Interviewer: The target is the phosphoenolpyruvate-dependent sugar phosphotransferase system, EIIA 2, from Eubacteriales, possibly one domain of a longer protein.

Target sequence: MFITDLLNEDGILLSASVANKEEAINMLISGPHRFGVLADAATCHADVLVRESQGTTALPGGIAIPHAKSRGVASLGVNVLTVPGGVDFGAADGSKSRLVFLLVGPEHDPSGYLEMLSSLLKLFTKNDQLVERLVAAKTSGEFLSILREAEGK

Starting binder, a minibinder: PNDIAERFRRYMEDNGHRFDDDEFDRFAKEMLEAIREAYRRAEEGSDDDEEDREILSEMADMFTQFIVEIARIILEQKKKR

The predicted pose of the binder on its target:
């Protein structure tokens, strides 16, 4: 599975400034462009917040991956936010998240949901510079090109 | 179900387990194959009942939690180099 097949240019929000993780998640779900995979944005938003409350999705190196399966989601979907100044997602080492991937899936495709998450995480475990390159991207096209290169495309 | 995920996390913490990229790939592949096989058997062997779908959804949640924790451990190991 390729993350770039689930990610549209409309779902790439570059150089954002957000006050907290709740604002970041809200922007990813209800930002300036409709997230086309959502059948019920309010239900999806609530489910992502519930999952995040169970333990931070912040990972070392400045990435956060808020995620949920939800009845409000019709198909697998990815939106992403870059935050050059960082946003506090509660990382154990106190670092701020500069790259925030929202990953959502329908309840009827649990294997696709797992594959989506593992495919994204693999990119960051194998590519030490990927967060820095993606945060530095100046256009959505550049962001996608970097991500495709990491996927071996 | 959540007891299994919590016991896995505790075991990894207590033993200071280290993961590499190949172990991540192997675990992710095995978990994905397990859930796809369980889904296939549920569709072939019985009616599509809601109990079977709930069990598979809970499996996916647990496996997702494992994958995220393995990735966190790998990234922590790389940060300390």
């Amino acid at each position: 599975m390729f993350i770039t097949d689930l990610l549209n240019e409309d779902g790439i929000l570059l150089s954002a400034s957000v006050a907290n993780k709740e604002e970041a998640i809200n922007m990813l779900i209800s930002g300036p462009h409709r997230f086309g995979v959502l059948a019920d944005a309010a239900t999806c938003h609530a489910d992502v917040l519930v999952r995040e409350s169970q333990g931070t999705t912040a990972l070392p190196g400045g990435i956060a991956i808020p995620h949920a399966k939800s009845r409000g989601v019709a198909s697998l979907g990815v939106n992403v936010l870059t935050v050059p100044g960082g946003v506090d997602f509660g990382a154990a080492d106190g670092s701020k998240s500069r790259l925030v991937f929202l990953l959502v899936g329908p309840e009827h495709d649990p294997s696709g949901y797992l594959e989506m998450l593992s495919s994204l995480l693999k990119l960051f475990t194998k590519n030490d510079q990927l967060v820095e390159r993606l945060v530095a991207a100046k256009t959505s096209g550049e962001f996608l090109s970097i991500l495709r290169e990491a996927e071996g495309k | 179900p959540n007891d299994i995920a919590e016991r896995f996390r505790r075991y990894m913490e207590d033993n200071g387990h280290r993961f590499d990229d190949d172990e991540f790939d192997r675990f992710a592949k095995e978990m994905l194959e397990a859930i796809r096989e369980a889904y296939r058997r549920a569709e072939e062997g019985s009616d599509d009942d809601e109990e079977d779908r709930e069990i598979l959804s809970e499996m996916a949640d647990m496996f997702t939690q494992f994958i995220v924790e393995i990735a966190r451990i790998i990234l922590e190991q790389k940060k300390k180099r």

Every structure and every outcome discussed here is computed; none is measured in a laboratory. In the first trial, three replacements go into the starting design together: D25E and I35V on the binder's second helix, and I67M on its third. True or false: the trio would boost the binder's affinity for the target?

Designer: False; predicted affinity stays level, and the starting design remains the parent sequence. D25 pairs with the target's K122, and E25 keeps that salt bridge while adding one to K126. V35 still packs on S111 and now reaches P110. M67 touches L114, S118 and L121 only loosely, where I67 packs on S118. Each replacement keeps the character of the old side chain, charged for charged and greasy for greasy, which may be why little changes.

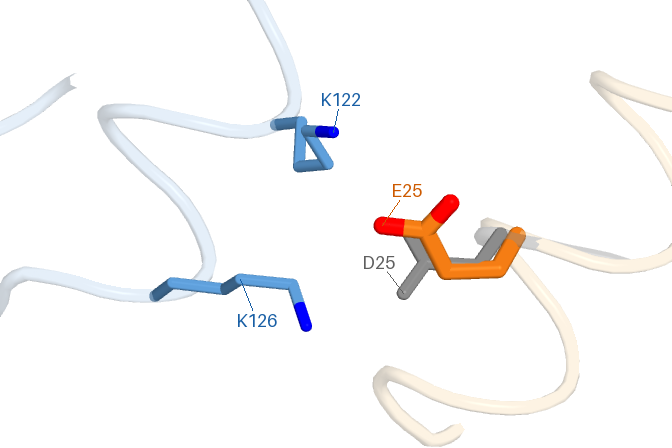
Close-up of D25E, with the old side chain in gray, the new one in orange and the target's K122 and K126 in blue. The close-ups each come from a single predicted structure, whose polar contacts are dashed; the text follows the consensus of the predictions, so the two can differ.

Interviewer: Next is L75G, near the end of the third helix. Could it strengthen binding?

Designer: No, it likely reduces binding, and by a large margin. L75 packs on the target's L59 and P60, in a loop, and on T125, in a helix. With G75, the model no longer places this part of the interface with any confidence. Glycine has no side chain to fill the greasy space, and it also loosens helices, so either effect could contribute. The parent sequence keeps L75.

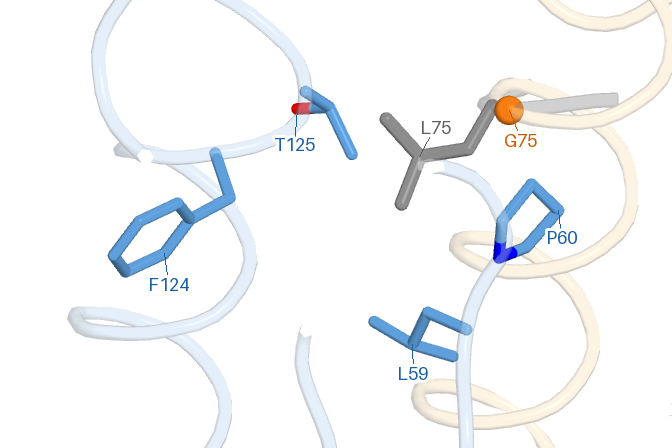
Close-up of L75G beside the target's L59, P60, F124 and T125.

Interviewer: T64N comes in the middle of the third helix. Would you keep the variant or drop it?

Designer: Either way; predicted binding doesn't shift, so the parent sequence stands. T64 packs on the target's L117, and N64 does too, while also reaching Y113. Around it, I67 gains packing on L114 and L117, but S57 loses its hydrogen bond to K69 and F63 its packing on L114. The gains and losses may roughly cancel.

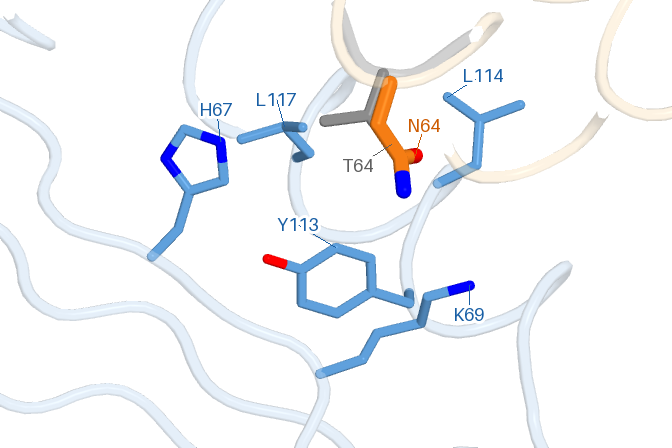
Close-up of T64N, with the target's H67, K69, Y113, L114 and L117.

Interviewer: Three replacements again: L32E on the second helix, with D61P and K79Y on the third. True or false: they would boost affinity?

Designer: False; predicted affinity drops sharply. L32 packs on the target's S111, L114 and E115, D61 forms a salt bridge with K69, and K79 forms one with D93. In the variant, none of the three positions has a confident placement against the target. Proline inside a helix tends to disrupt it, and E32 would put a negative charge where a greasy side chain sat, near E115. Either could do harm, but the trial can't separate them. All three are dropped.

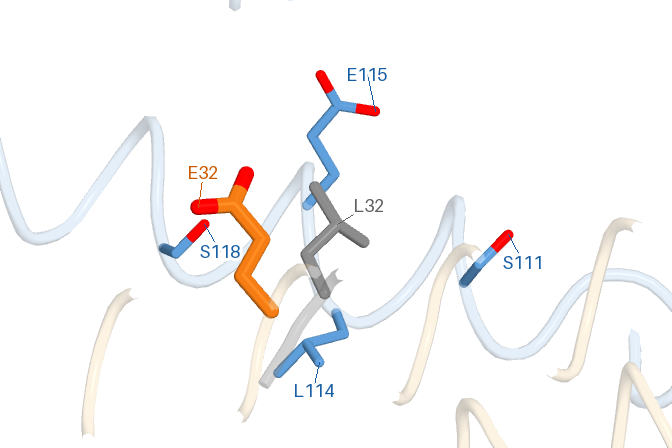
Close-up of L32E, laid onto the earlier design's pose, with the target's S111, L114, E115 and S118.

Interviewer: Back to position 64, this time with T64D. Could it raise the binder's affinity?

Designer: Yes, it likely boosts binding, and T64D joins the parent sequence. T64 only packs on L117. D64 keeps that contact and adds a salt bridge to the target's R51 and hydrogen bonds to H67 and Y113. A negative charge facing a positive arginine is a plausible source of the gain. It isn't free: K78 loses its salt bridge with D128.

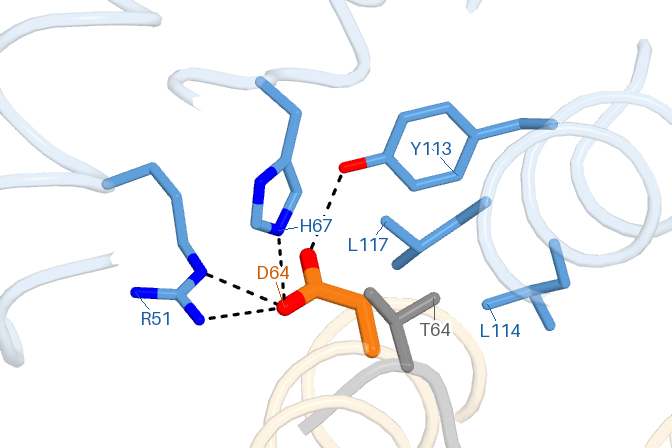
Close-up of T64D among the target's R51, H67, Y113, L114 and L117.

Interviewer: With D64 in place, the next replacement is L75I. Keep it or drop it?

Designer: Either way; predicted binding doesn't shift, and the parent sequence keeps L75. I75 still packs on L59, P60 and T125, and it picks up F124. Nearby, R72 loses its packing on L59 while E76 gains some on P60. Leucine and isoleucine are equally greasy and similar in size, which fits the level result.

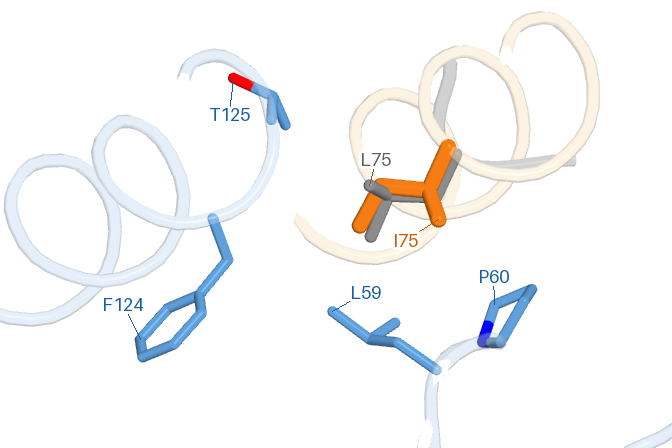
Close-up of L75I against the target's L59, P60, F124 and T125.

Interviewer: Now D25E on the second helix, together with I74V and L75V on the third. True or false: affinity rises?

Designer: False; predicted affinity falls a long way. E25 keeps its salt bridge with K122 but loses the one D25 makes with K126 in this parent. V74 still packs on T125, and V75 holds P60 and T125 but lets go of L59. Two greasy side chains shrink side by side, so lost packing is a reasonable suspicion. Which replacement matters most is unclear from this trial, and none is carried forward.

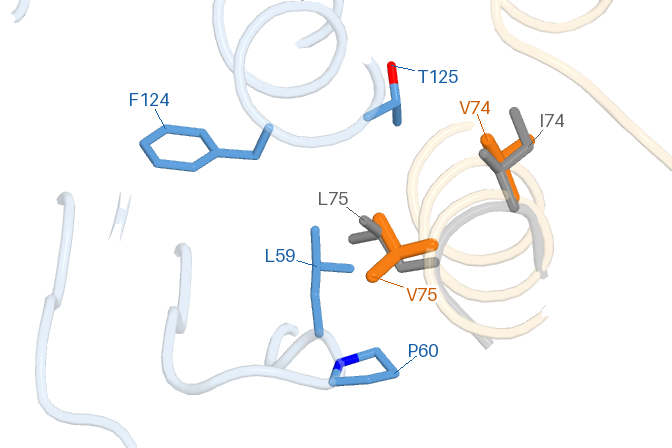
Close-up of L75V and I74V, with the target's L59, P60, F124 and T125.

Interviewer: D61S removes a charge from the third helix. Could that improve binding?

Designer: No, binding likely stays level, and D61 stays in the parent sequence. D61 holds a salt bridge with the target's K69, and S61 gives it up for a loose touch on Q54. A60 also loses packing on K69 and L114. The prediction barely registers all this, perhaps because a salt bridge exposed to water often adds little.

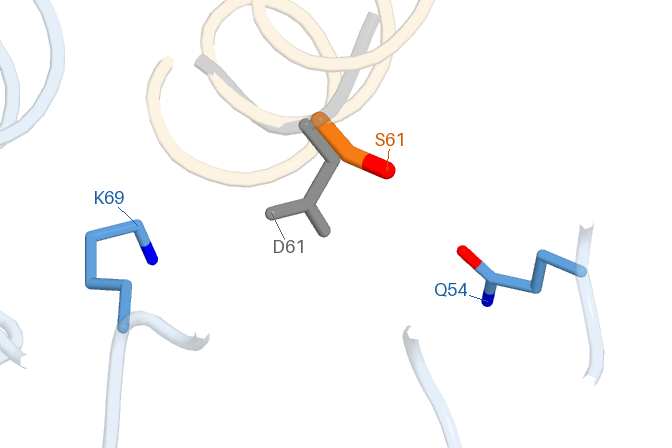
Close-up of D61S near the target's Q54 and K69.

Interviewer: I74V now comes alone. Would you keep it or drop it?

Designer: Drop it; predicted binding suffers badly. I74 packs on the target's T125, and so does V74, so that contact doesn't explain the fall. A60 loses packing on K69 and V68 on L117, yet K78 regains its salt bridge with D128. Valine is smaller and may fill the space less well, but that is a tentative reading. The trial does show that this replacement is enough by itself to cause a large predicted loss.

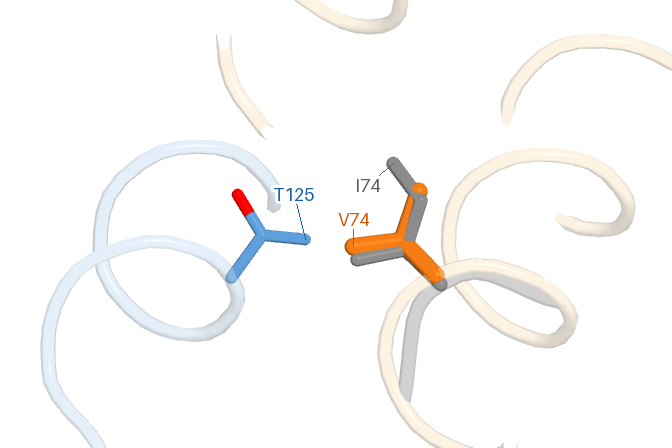
Close-up of I74V beside the target's T125.

Interviewer: Next, Y39E near the end of the second helix goes in with F63V and I67F on the third. True or false: the set would boost affinity?

Designer: True; predicted affinity goes up, and all three join the parent sequence. Y39 only grazes the target's H108. E39 packs on P110 and S111 and hydrogen-bonds to S111, including its backbone, though it sits close to the like-charged D109. V63 keeps the packing on L114. F67 packs on L114, L117 and S118, giving up L121. The new polar contacts at S111 may help, but the three replacements arrive together and can't be credited separately.

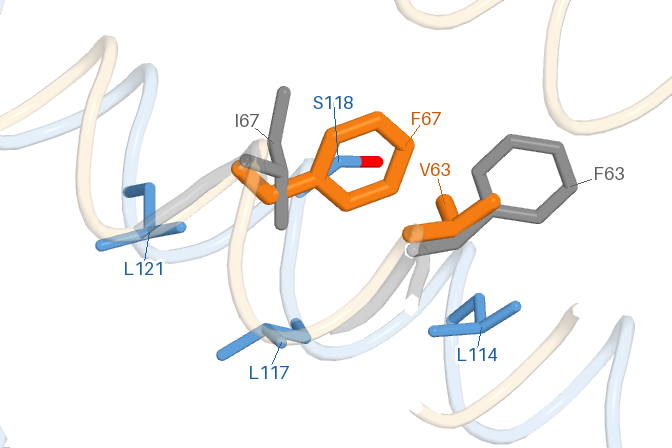
Close-up of I67F and F63V, with the target's L114, L117, S118 and L121.

Interviewer: N2R adds a positive charge near the start of the first helix. Could it help?

Designer: No, binding likely stays level. Neither N2 nor R2 has a steady contact with the target, so the replacement has little to act on. The parent sequence keeps N2.

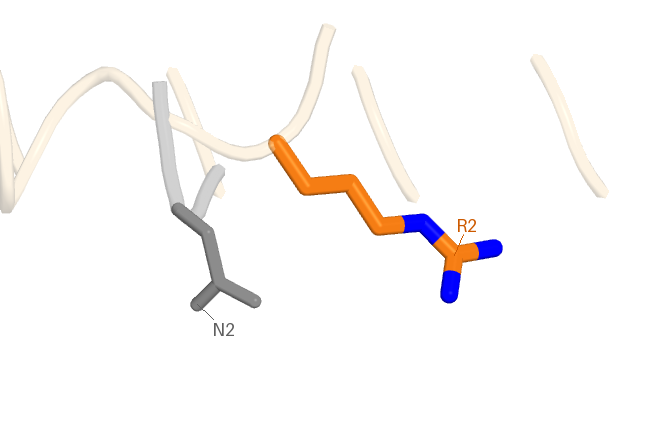
Close-up of N2R, where no target residue is close enough to be drawn.

Interviewer: E39D, F67Y and I74Y come together. Keep the variant or drop it?

Designer: Drop it; predicted binding suffers heavily. D39 has a shorter side chain than E39 and only grazes S111, losing the hydrogen bonds. Y67 holds the same three target residues as F67, and Y74 still packs on T125. Elsewhere, D21 loses its contacts with T125, and D25 its salt bridge with K126. The shortened acid is one possible cause, and the bulkier, more polar Y74 another. The trial doesn't decide between them.

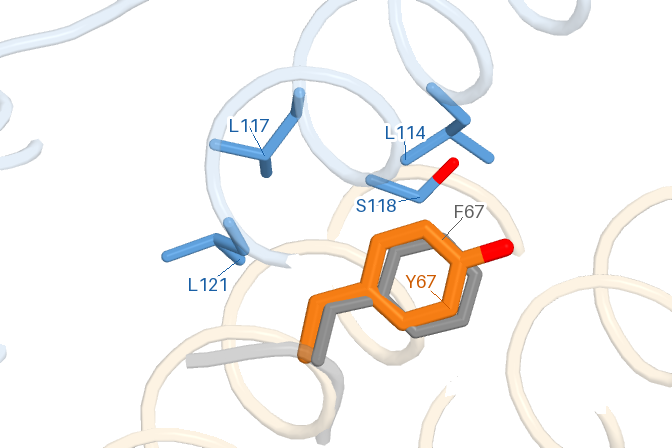
Close-up of F67Y against the target's L114, L117, S118 and L121.

Interviewer: D64S takes away the charge at position 64. True or false: affinity goes up?

Designer: False; predicted affinity stays level, and the parent sequence keeps D64. The salt bridge with R51 and the hydrogen bonds to H67 and Y113 all go, leaving S64 with loose touches on H67, Y113, L114 and L117. S57 gains a hydrogen bond to E107, and A60 packs on K69, which may compensate. The result also tempers the earlier reading of T64D: in this context, the charge isn't essential.

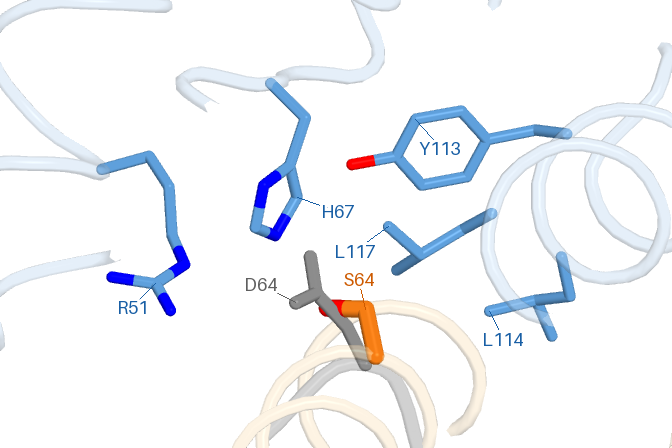
Close-up of D64S among the target's R51, H67, Y113, L114 and L117.

Interviewer: R53L sits near the start of the third helix. Could it strengthen binding?

Designer: No, binding likely stays level. Neither R53 nor L53 makes steady contact with the target, so a change from charged to greasy has little to work on. R53 stays.

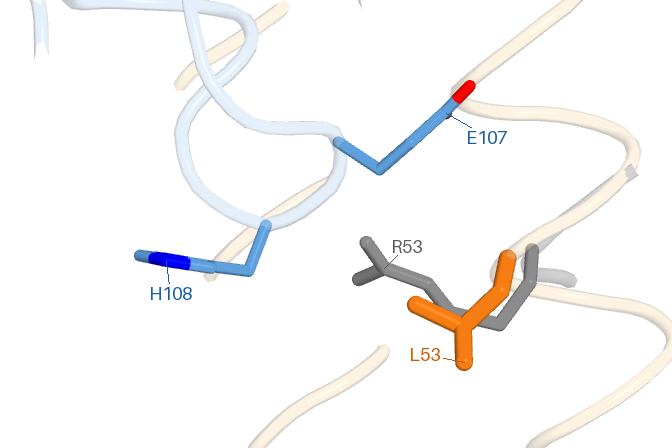
Close-up of R53L, with the target's E107 and H108.

Interviewer: D21G and R36T on the second helix come with A60S on the third. Keep them or drop them?

Designer: Either way; predicted binding doesn't shift, so the parent sequence is unchanged. D21 hydrogen-bonds to T125, and G21 only brushes K126. R36 has a salt bridge with the target's E115, and T36 loses it. In return, S60 hydrogen-bonds to K69, and K78 regains its salt bridge with D128. New polar contacts may offset the lost ones.

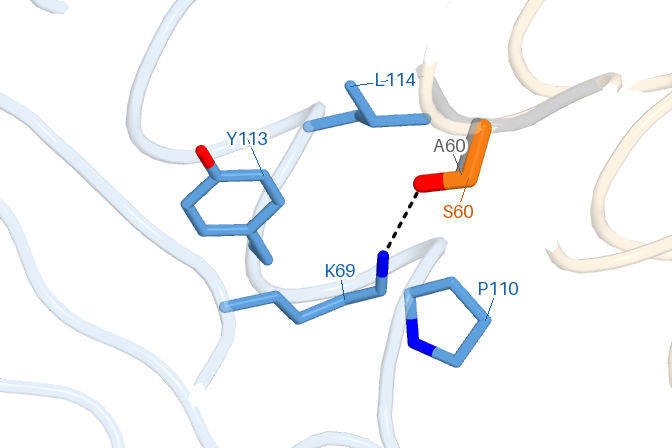
Close-up of A60S, with the target's K69, P110, Y113 and L114.

Interviewer: D21Y and A28L on the second helix join R72V on the third. True or false: affinity improves?

Designer: False; predicted affinity falls sharply. Y21 actually gains contacts, hydrogen-bonding to S118 and packing on L121, K122 and T125, and L28 packs on L114. But D25 loses its salt bridge with K122, F24 loses its packing there, and V72 keeps P60 but not L59. The bulkier side chains may crowd their neighbors, though the trial can't say which replacement is to blame. None is kept.

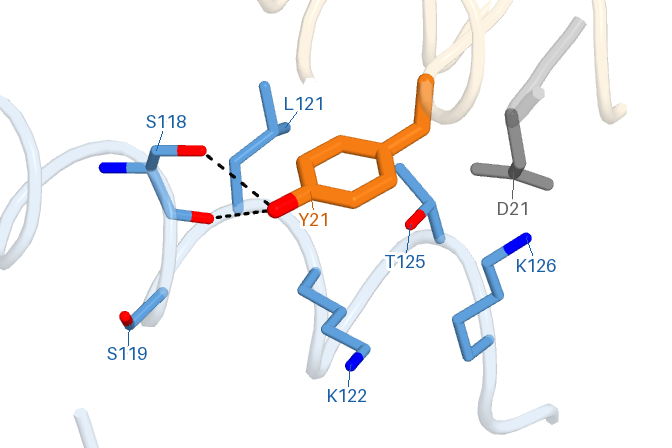
Close-up of D21Y, with the target's S118, S119, L121, K122, T125 and K126.

Interviewer: Q65M puts a greasy side chain on the third helix. Could it boost binding?

Designer: No, binding likely stays level. Q65 loosely touches the target's R51 and Q54, and M65 packs on both. The extra contact brings no predicted gain, perhaps because those partners are polar and offer a greasy side chain little. Q65 stays.

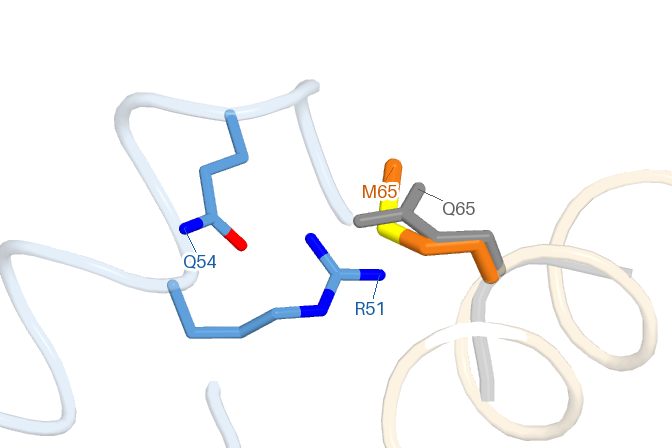
Close-up of Q65M beside the target's R51 and Q54.

Interviewer: Which sequence comes out best?

Designer: The parent sequence as it now stands, with T64D, Y39E, F63V and I67F added to the starting design. It is predicted to bind better than the start.

Best design: PNDIAERFRRYMEDNGHRFDDDEFDRFAKEMLEAIREAERRAEEGSDDDEEDREILSEMADMVDQFFVEIARIILEQKKKR

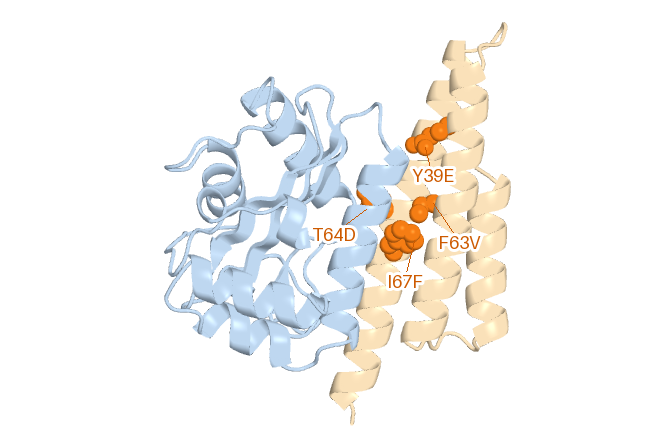
The whole final complex, with the target in pale blue, the binder in pale orange and the side chains that differ from the start as orange spheres.

Interviewer: So what does this target want from a binder?

Designer: The predictions favor a greasy core with polar contacts around it. Position 74 is the most sensitive: keep isoleucine against T125, since valine alone is costly. Position 75 wants a full-sized greasy side chain against L59, P60 and T125; leucine and isoleucine serve equally, and glycine fails. Position 67, facing L114, L117 and S118, appears to accept isoleucine, methionine or phenylalanine, while tyrosine is untested on its own.

At position 25, an acid suits K122 and K126. At 64, aspartate beats threonine near R51, H67 and Y113, yet serine later matches it, so a small polar side chain may be enough. Glutamate at 39 belongs to a winning set and reaches S111, but its own share is unproven. The salt bridge from D61 to K69 looks dispensable.

Avoid shrinking the greasy side chains at 74 and 75. Be wary, with less certainty, of an acid at 32, proline at 61 and bulky replacements at 21 and 28, which appear only in losing groups. Positions 2 and 53, away from the target, offer little leverage.